Designing a nanobody against a reductase C-terminal domain

A binder at this site had to cover greasy side chains, pair with the backbone of a β-strand, and accommodate nearby acidic groups that are costly to strip of water. The target was a reductase C-terminal domain-containing protein from Parvibaculum sp. No binder described here was made or assayed; all structures and binding effects are predictions.

Target sequence: MPWFWSDQYDLKLQIVGLSAGYDEVVVRGDPENERSFAVFYLKDGVMIASDAVNRAPEHMMSRRLIAAKAKIPAAKLADESINMKDMAE

Starting nanobody: QVQLQESGGGLVQAGGSLRLSCAASGTISIIFAMGWYRQAPGKEREFVATINLFGGTEYADSVKGRFTISRDNAKNTVYLQMNSLKPEDTAVYYCAVNLLKGVVRRGEYDYWGQGTQVTVSS

Folding the sequences together gives this model.
């Protein structure tokens, strides 16, 4: 069942950055089974945008990472065992 | 399995307009990118436009300002509004989609449609 297409207004979508020019997209979370996940857009390993669905920590950290032009491995971003606060540096 | 059904192709005079549609069915997975490619006889298939789940778009330089891509997430359908058509826009237009999964590389699509012919006469 496509949760994202629901008319229910229980999804909080927070968007930062401009995704145009990306070469990779990284998913953090399980969008097929949960209404909570984030999508990060990378260009040459540098985060340029993010879309967070019911994921305020991911959104807030992405704002900082994008502004800093942070280069973060896709595998680290996808790894939910790593707290978003630890993505800087 | 995803099935893609393109529609809206046809014959049109230069300067005219067409609207292509592509409906995706047969999956419970979330479709991340939906896009359009085209191939003229004797040429390689080329990128036209793409739109992602969250509304981000990209266009080939040759169609910017004339073509507009949009999508209806509830219907898993992507549209291509083609205005100010030129004879060089003549091609078979293909719909392509990829699924939202771990790592998705730009330009890598999981499923392709069979194509719809667009012919622009002078």
């Amino acid at each position: 069942m496509p949760w994202f297409w629901s008319d229910q207004y229980d999804l909080k979508l927070q968007i930062v950055g401009l995704s145009a020019g990306y070469d990779e997209v990284v998913v953090r979370g399980d969008p097929e089974n949960e209404r909570s996940f984030a999508v990060f857009y990378l260009k040459d390993g540098v985060m340029i945008a993010s879309d967070a669905v019911n994921r305020a920590p991911e959104h807030m950290m992405s704002r900082r990472l994008i502004a800093a032009k942070a280069k973060i491995p896709a595998a680290k971003l996808a790894d939910e065992s790593i707290n978003m606060k630890d993505m800087a540096e | 399995q995803v099935q893609l059904q393109e529609s809206g192709g046809g014959l049109v005079q230069a300067g005219g307009s067409l609207r292509l549609s592509c409906a995706a069915s047969g999956t419970i997975s979330i479709i991340f990118a939906m896009g359009w490619y085209r191939q003229a006889p004797g040429k390689e298939r080329e990128f036209v436009a793409t739109i992602n789940l969250f509304g981000g778009t990209e266009y080939a330089d040759s169609v910017k300002g004339r073509f507009t891509i949009s999508r209806d997430n509830a219907k898993n359908t992507v549209y291509l509004q083609m205005n100010s058509l030129k004879p060089e826009d003549t091609a078979v237009y293909y719909c392509a989609v990829n699924l939202l999964k771990g790592v998705v590389r730009r330009g890598e699509y999981d499923y392709w449609g069979q194509g719809t012919q667009v012919t622009v006469s002078s």

Residues are numbered sequentially along each chain, without antibody conventions. The nanobody's CDR3 loop formed backbone hydrogen bonds with target Asp23, Val25 and Val27, CDR2 set Phe54 into a largely hydrophobic pocket, and CDR1 lay against target Pro31 and Glu32. Every swap altered the nanobody, and each trial was compared with the parent sequence, the best design up to that point.

Trial 1. V104L and R106K changed CDR3 residues whose backbones bonded to target Val25 and Asp23, respectively; Arg106 also lay against target Tyr22 and Asp23. Predicted binding was stronger, and this became the parent sequence. Those contacts survived, and Lys106 added a hydrogen bond to the Tyr22 backbone, which may have outweighed a lost salt bridge between binder Arg105 and target Glu24.

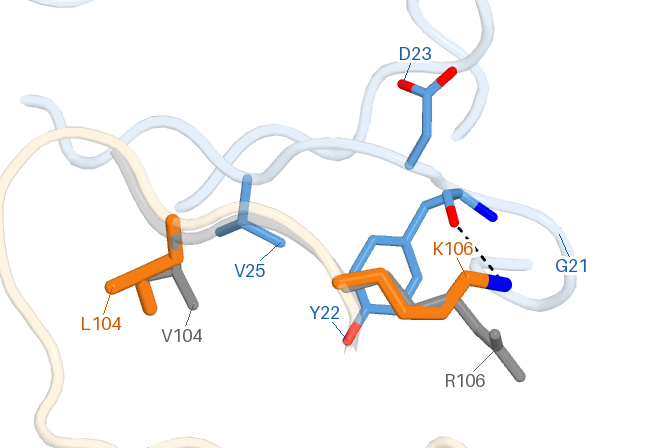
V104L and R106K near target Tyr22, Asp23 and Val25, with old side chains gray, new ones orange and target residues blue. These views use one predicted model apiece and draw its polar contacts as dashes; the text follows the consensus of the predictions, so the two can differ.

Trial 2. S29N replaced a serine hydrogen-bonded to target Glu32, and K101M a lysine that grazed target Val27. The pair was predicted to be strongly deleterious and was discarded. The variant could not be placed reliably on the target, leaving the cause unknown.

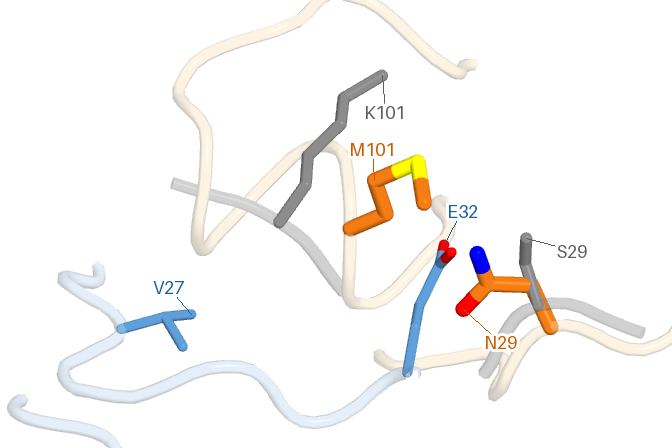
S29N and K101M near target Val27 and Glu32, overlaid on the parent's pose.

Trial 3. L100F and L104F replaced two leucines, the first resting on target Val27, Pro31 and Phe37, the second backbone-bonded to target Val25. Predicted affinity fell, and both leucines stayed. Phe100 additionally reached target Val39, and Phe104 leaned on Val25. The extra packing did not account for the decline, though rigid rings may have fitted less comfortably.

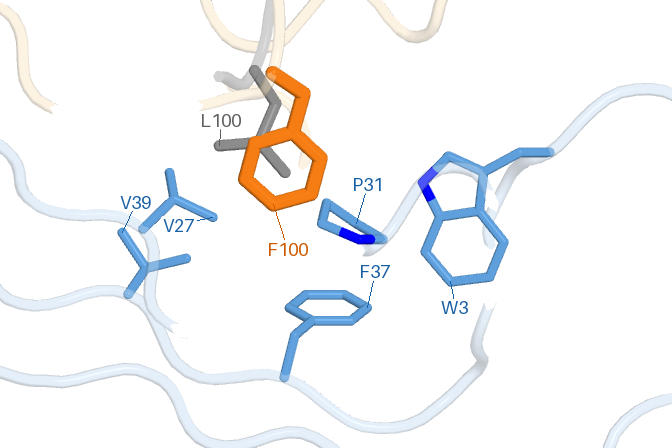
L100F among target Val27, Pro31, Phe37 and Val39.

Trial 4. F32M removed a ring from target Val25 and Tyr41, and F54H another from the pocket of target Leu13, Phe37, Val39, Asp51 and Val53. The combination was predicted to be neutral and was not adopted. Met32 contacted target Tyr22 and Tyr41, while His54 hydrogen-bonded to Tyr41 and Asp51. These bonds may have offset the lost pocket packing and the hydrogen bonds lost by binder Asn52 and Glu58.

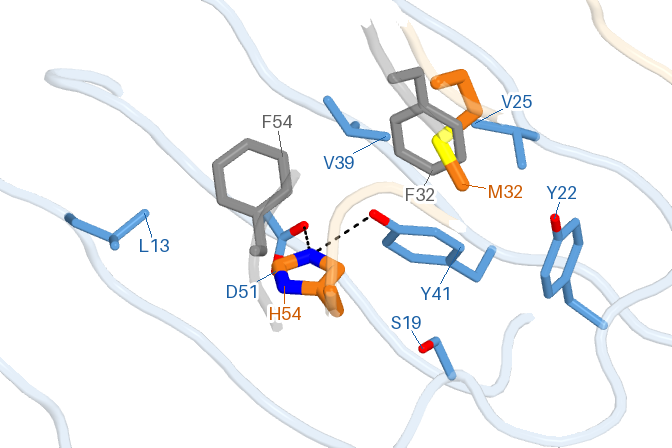
F32M and F54H near target Tyr22, Val25, Tyr41 and Asp51.

Trial 5. I28F changed a residue with no lasting target contact, and F54Y added a hydroxyl to the pocket ring. The variant was a poorer predicted binder and was dropped. Phe28 only brushed target Glu32, and Tyr54 traded pocket packing for hydrogen bonds to target Tyr41 and Asp51. Histidine had made the same trade, but here the nanobody shifted and Ser29 lost Glu32, suggesting that the longer tyrosine fitted less easily.

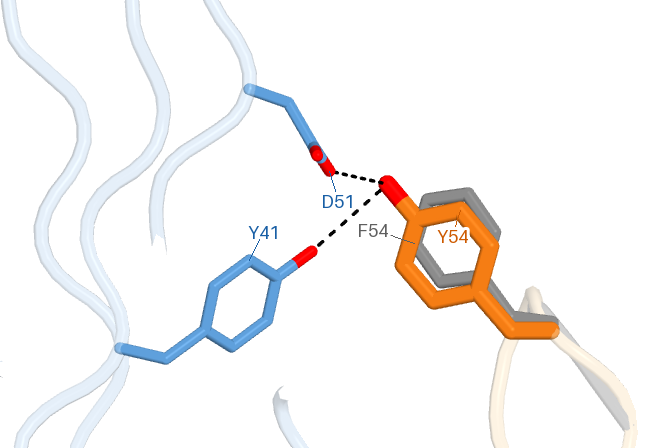
F54Y beside target Tyr41 and Asp51, with the parent overlaid on the new pose.

Trial 6. T27A altered a residue lacking steady target contact, while F32L replaced the ring on target Val25 and Tyr41. Predicted binding was much weaker, so the parent sequence stood. Ala27 remained uninvolved, and Leu32 kept only Val25. Leucine was perhaps too short to reach Tyr41, as phenylalanine and methionine had, although an effect of T27A on loop shape could not be excluded.

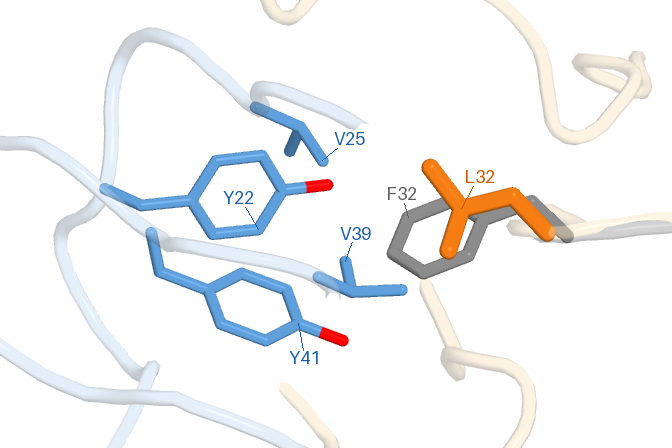
F32L near target Val25, Val39 and Tyr41.

Trial 7. S29T modified the hydrogen-bond partner of target Glu32, and L104E put an acid where the backbone paired with target Val25. The swaps were expected to reduce affinity and were rejected. Both bonds persisted, so the contacts offered no explanation; a carboxylate may have been unwelcome along a target strand carrying Asp23 and Glu24.

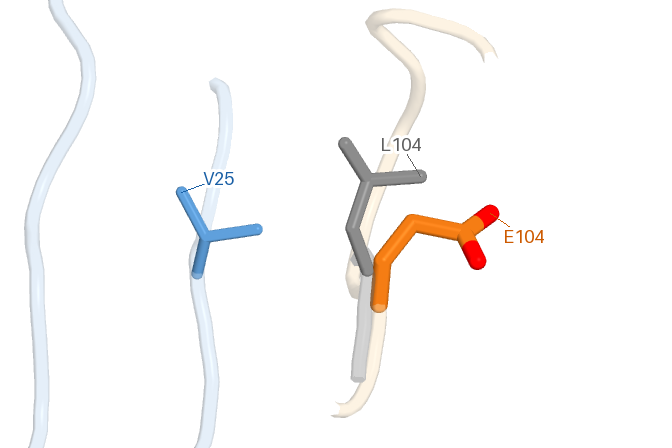
L104E beside target Val25.

Trial 8. I30H replaced a side chain lying on target Trp3 and Pro31, and G102V a glycine backbone-bonded to target Val27. Predicted affinity dropped, and neither swap was kept. Val102 preserved its bond, while His30 hydrogen-bonded to the Pro31 backbone but left Trp3. Reduced hydrophobic cover, or strain from a β-branched residue replacing glycine, could have been responsible.

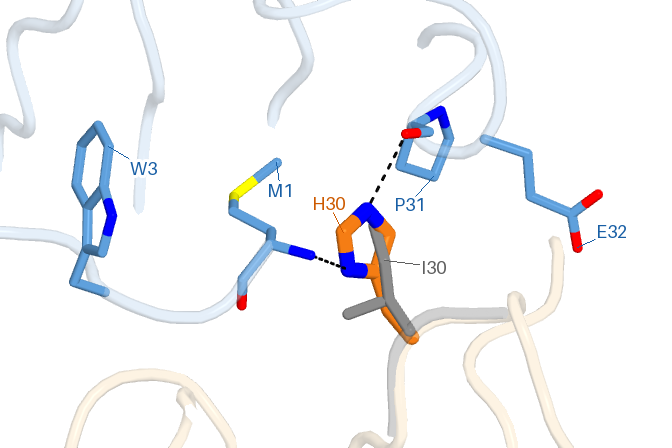
I30H near target Trp3, Pro31 and Glu32.

Trial 9. L53Y enlarged a residue that skimmed target Trp3 and Phe4, and L104Y enlarged the backbone partner of target Val25. The result was a far poorer predicted binder and was set aside. Tyr53 lay against Trp3 and hydrogen-bonded to its backbone, and Tyr104 rested on Val25, but binder Ile30 lost target Pro31. The added bulk may have disturbed neighboring packing.

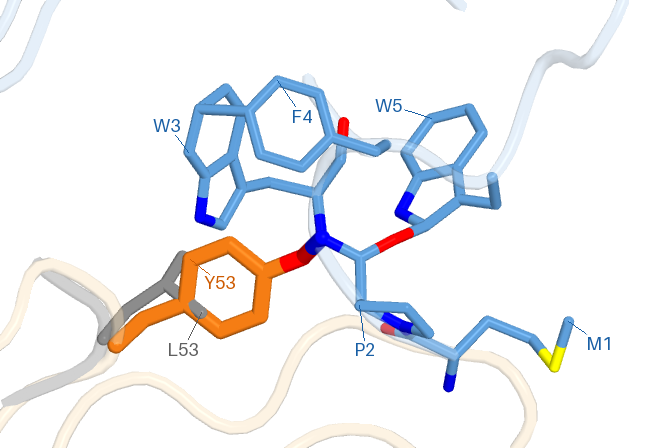
L53Y near target Trp3, Phe4 and Trp5.

Trial 10. I28E charged a position without regular target contact, and F32Y added a hydroxyl to the ring on target Val25 and Tyr41. Predicted affinity fell sharply, leaving the parent sequence unchanged. Glu28 found no partner. Tyr32 hydrogen-bonded to Tyr41, while binder Asn52, Glu58 and Lys106 each lost a hydrogen bond. The hydroxyl may have unsettled that network, or Glu28 may have been repelled by the acidic site.

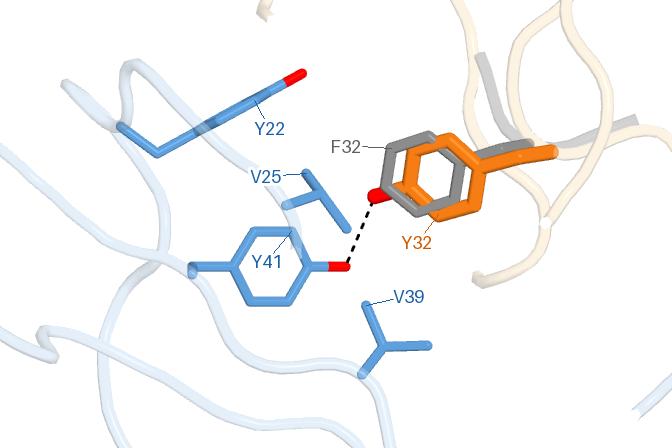
F32Y near target Tyr22, Val25 and Tyr41.

Trial 11. T27I changed a residue with no consistent target contact, and I30N replaced the isoleucine on target Trp3 and Pro31. The pair was predicted to be deleterious and was abandoned. Ile27 gained nothing, Asn30 touched only target Glu32, and binder Ser29 lost its hydrogen bond. As with histidine, a polar residue at position 30 seemed poorly matched to nonpolar rings.

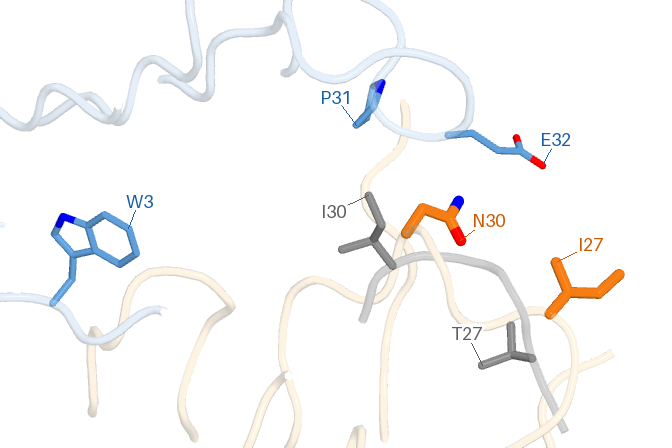
T27I and I30N near target Trp3, Pro31 and Glu32.

Trial 12. S29R replaced the serine bonded to target Glu32, and L100I reshaped the side chain on target Val27, Pro31 and Phe37. Together they were expected to enhance affinity, giving a new parent sequence. Arg29 formed a salt bridge with Glu32, Ile100 exchanged Phe37 for Glu32, and binder Arg105 regained target Glu24. Charge pairing, unavailable to serine, asparagine or threonine at position 29, was a plausible cause, although neither swap was tried alone.

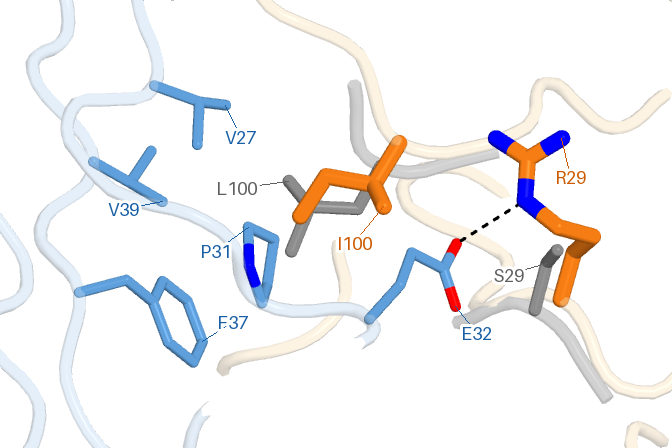
S29R and L100I near target Val27, Pro31, Glu32 and Phe37.

Trial 13. G102R added a side chain to the backbone partner of target Val27, and V103Y enlarged a valine resting on target Glu24. Predicted affinity rose, and both swaps entered the parent sequence. Arg102 kept the backbone bond and reached target Ala78, while Tyr103 covered target Val26, Ala74 and Ala78. Extending the interface onto the helix bearing these alanines probably compensated for losing the Arg105 salt bridge again.

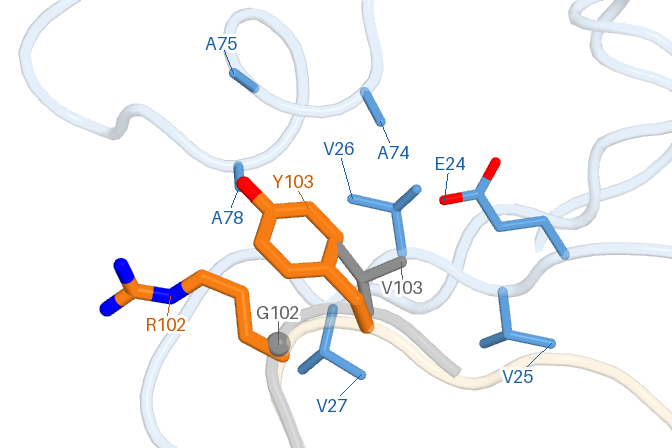
G102R and V103Y near target Val26, Val27, Ala74 and Ala78.

Trial 14. E58T shortened a residue that touched target Ala20 and hydrogen-bonded to the target Gly21 backbone, and R102L replaced the arginine contacting target Val27 and Ala78. Predicted binding was far weaker, and the parent sequence was retained. No dependable binding geometry emerged. The shorter side chains may have missed their partners, but their effects could not be separated.

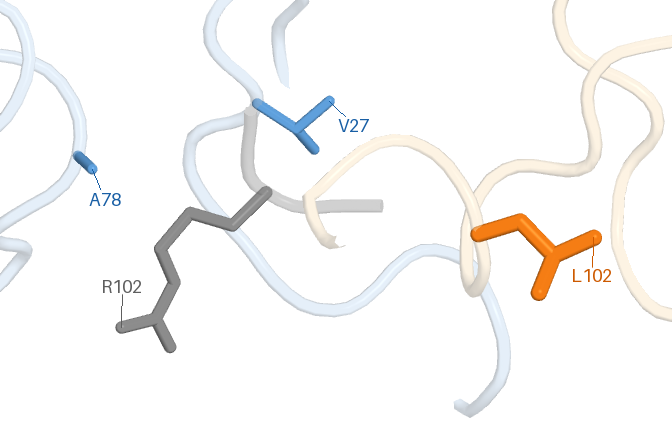
R102L near target Val27 and Ala78, overlaid on the parent's pose.

Trial 15. I28T changed a residue in glancing contact with target Glu32, and N52L replaced an asparagine that touched and hydrogen-bonded to target Tyr41. The swaps were predicted to be beneficial and joined the parent sequence. Thr28 remained peripheral, whereas Leu52 nestled against target Tyr22 and Tyr41. Covering two aromatic rings was probably worth more than the surrendered hydrogen bond.

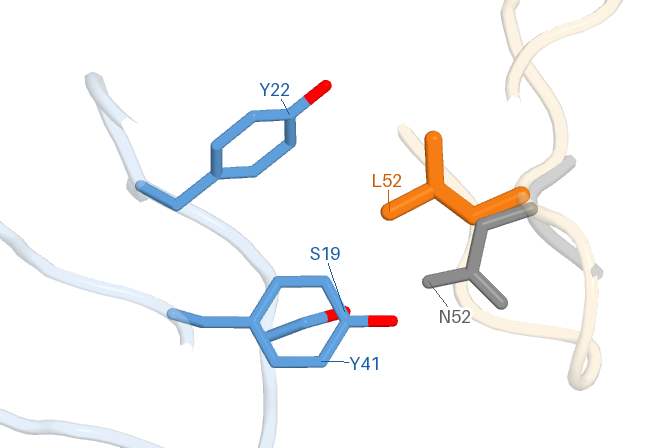
N52L near target Ser19, Tyr22 and Tyr41.

Trial 16. F54I replaced the ring contacting target Phe4, Leu13, Phe37, Asp51 and Val53, and K101M the lysine at the fringe of target Val27. The pair was expected to reduce affinity greatly and was rejected. Ile54 reached only Leu13 and Asp51, apparently underfilling the pocket without histidine's compensating hydrogen bonds. Met101 still only grazed Val27, but its presence in trial 2 as well made it another suspect.

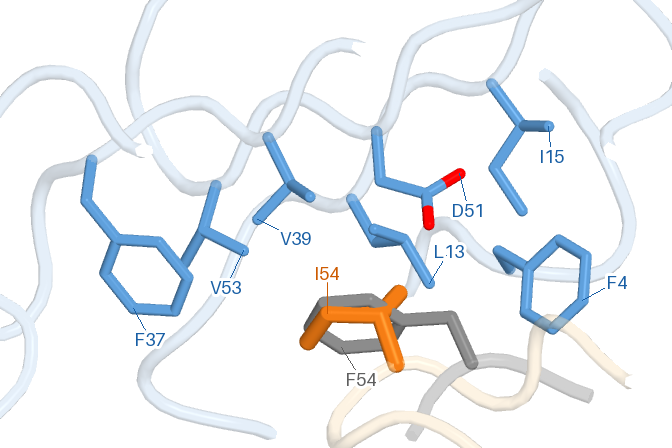
F54I among target Phe4, Leu13, Phe37, Asp51 and Val53.

The best design came from trial 15 and carried I28T, S29R, N52L, L100I, G102R, V103Y, V104L and R106K. It was a far better predicted binder than the starting nanobody, with a confidently modelled interface.

Final nanobody: QVQLQESGGGLVQAGGSLRLSCAASGTTRIIFAMGWYRQAPGKEREFVATILLFGGTEYADSVKGRFTISRDNAKNTVYLQMNSLKPEDTAVYYCAVNLIKRYLRKGEYDYWGQGTQVTVSS

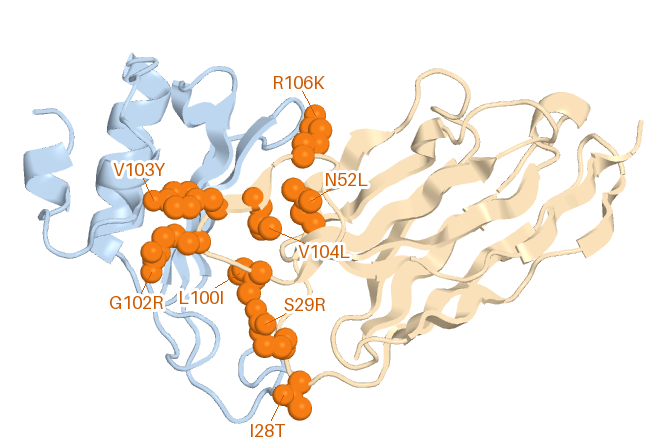
The final complex, with the target pale blue, the nanobody pale orange and side chains differing from the start as orange spheres.

The predictions favored a CDR3 backbone paired with target Asp23, Val25 and Val27, with binder Arg102 and Tyr103 reaching the adjacent helix. They favored phenylalanine at binder position 54 for the pocket and at 32 for target Val25 and Tyr41, although histidine and methionine were tolerated there together. Aliphatic side chains suited positions 30, 52, 100 and 104. Among polar groups, the models favored Arg29 opposite target Glu32, with Glu58 and Lys106 bonding to the target backbone.

Because swaps came in pairs, the cautions are provisional. The predictions argued against polar residues at binder position 30, acids at 28 or 104, rings at 100 or 104, tyrosine at 32, 53 or 54, branched aliphatic replacements for Phe32 or Phe54, and methionine at 101. They favored side chains whose shape and charge matched the local surface, and new hydrogen bonds or extra bulk were often insufficient.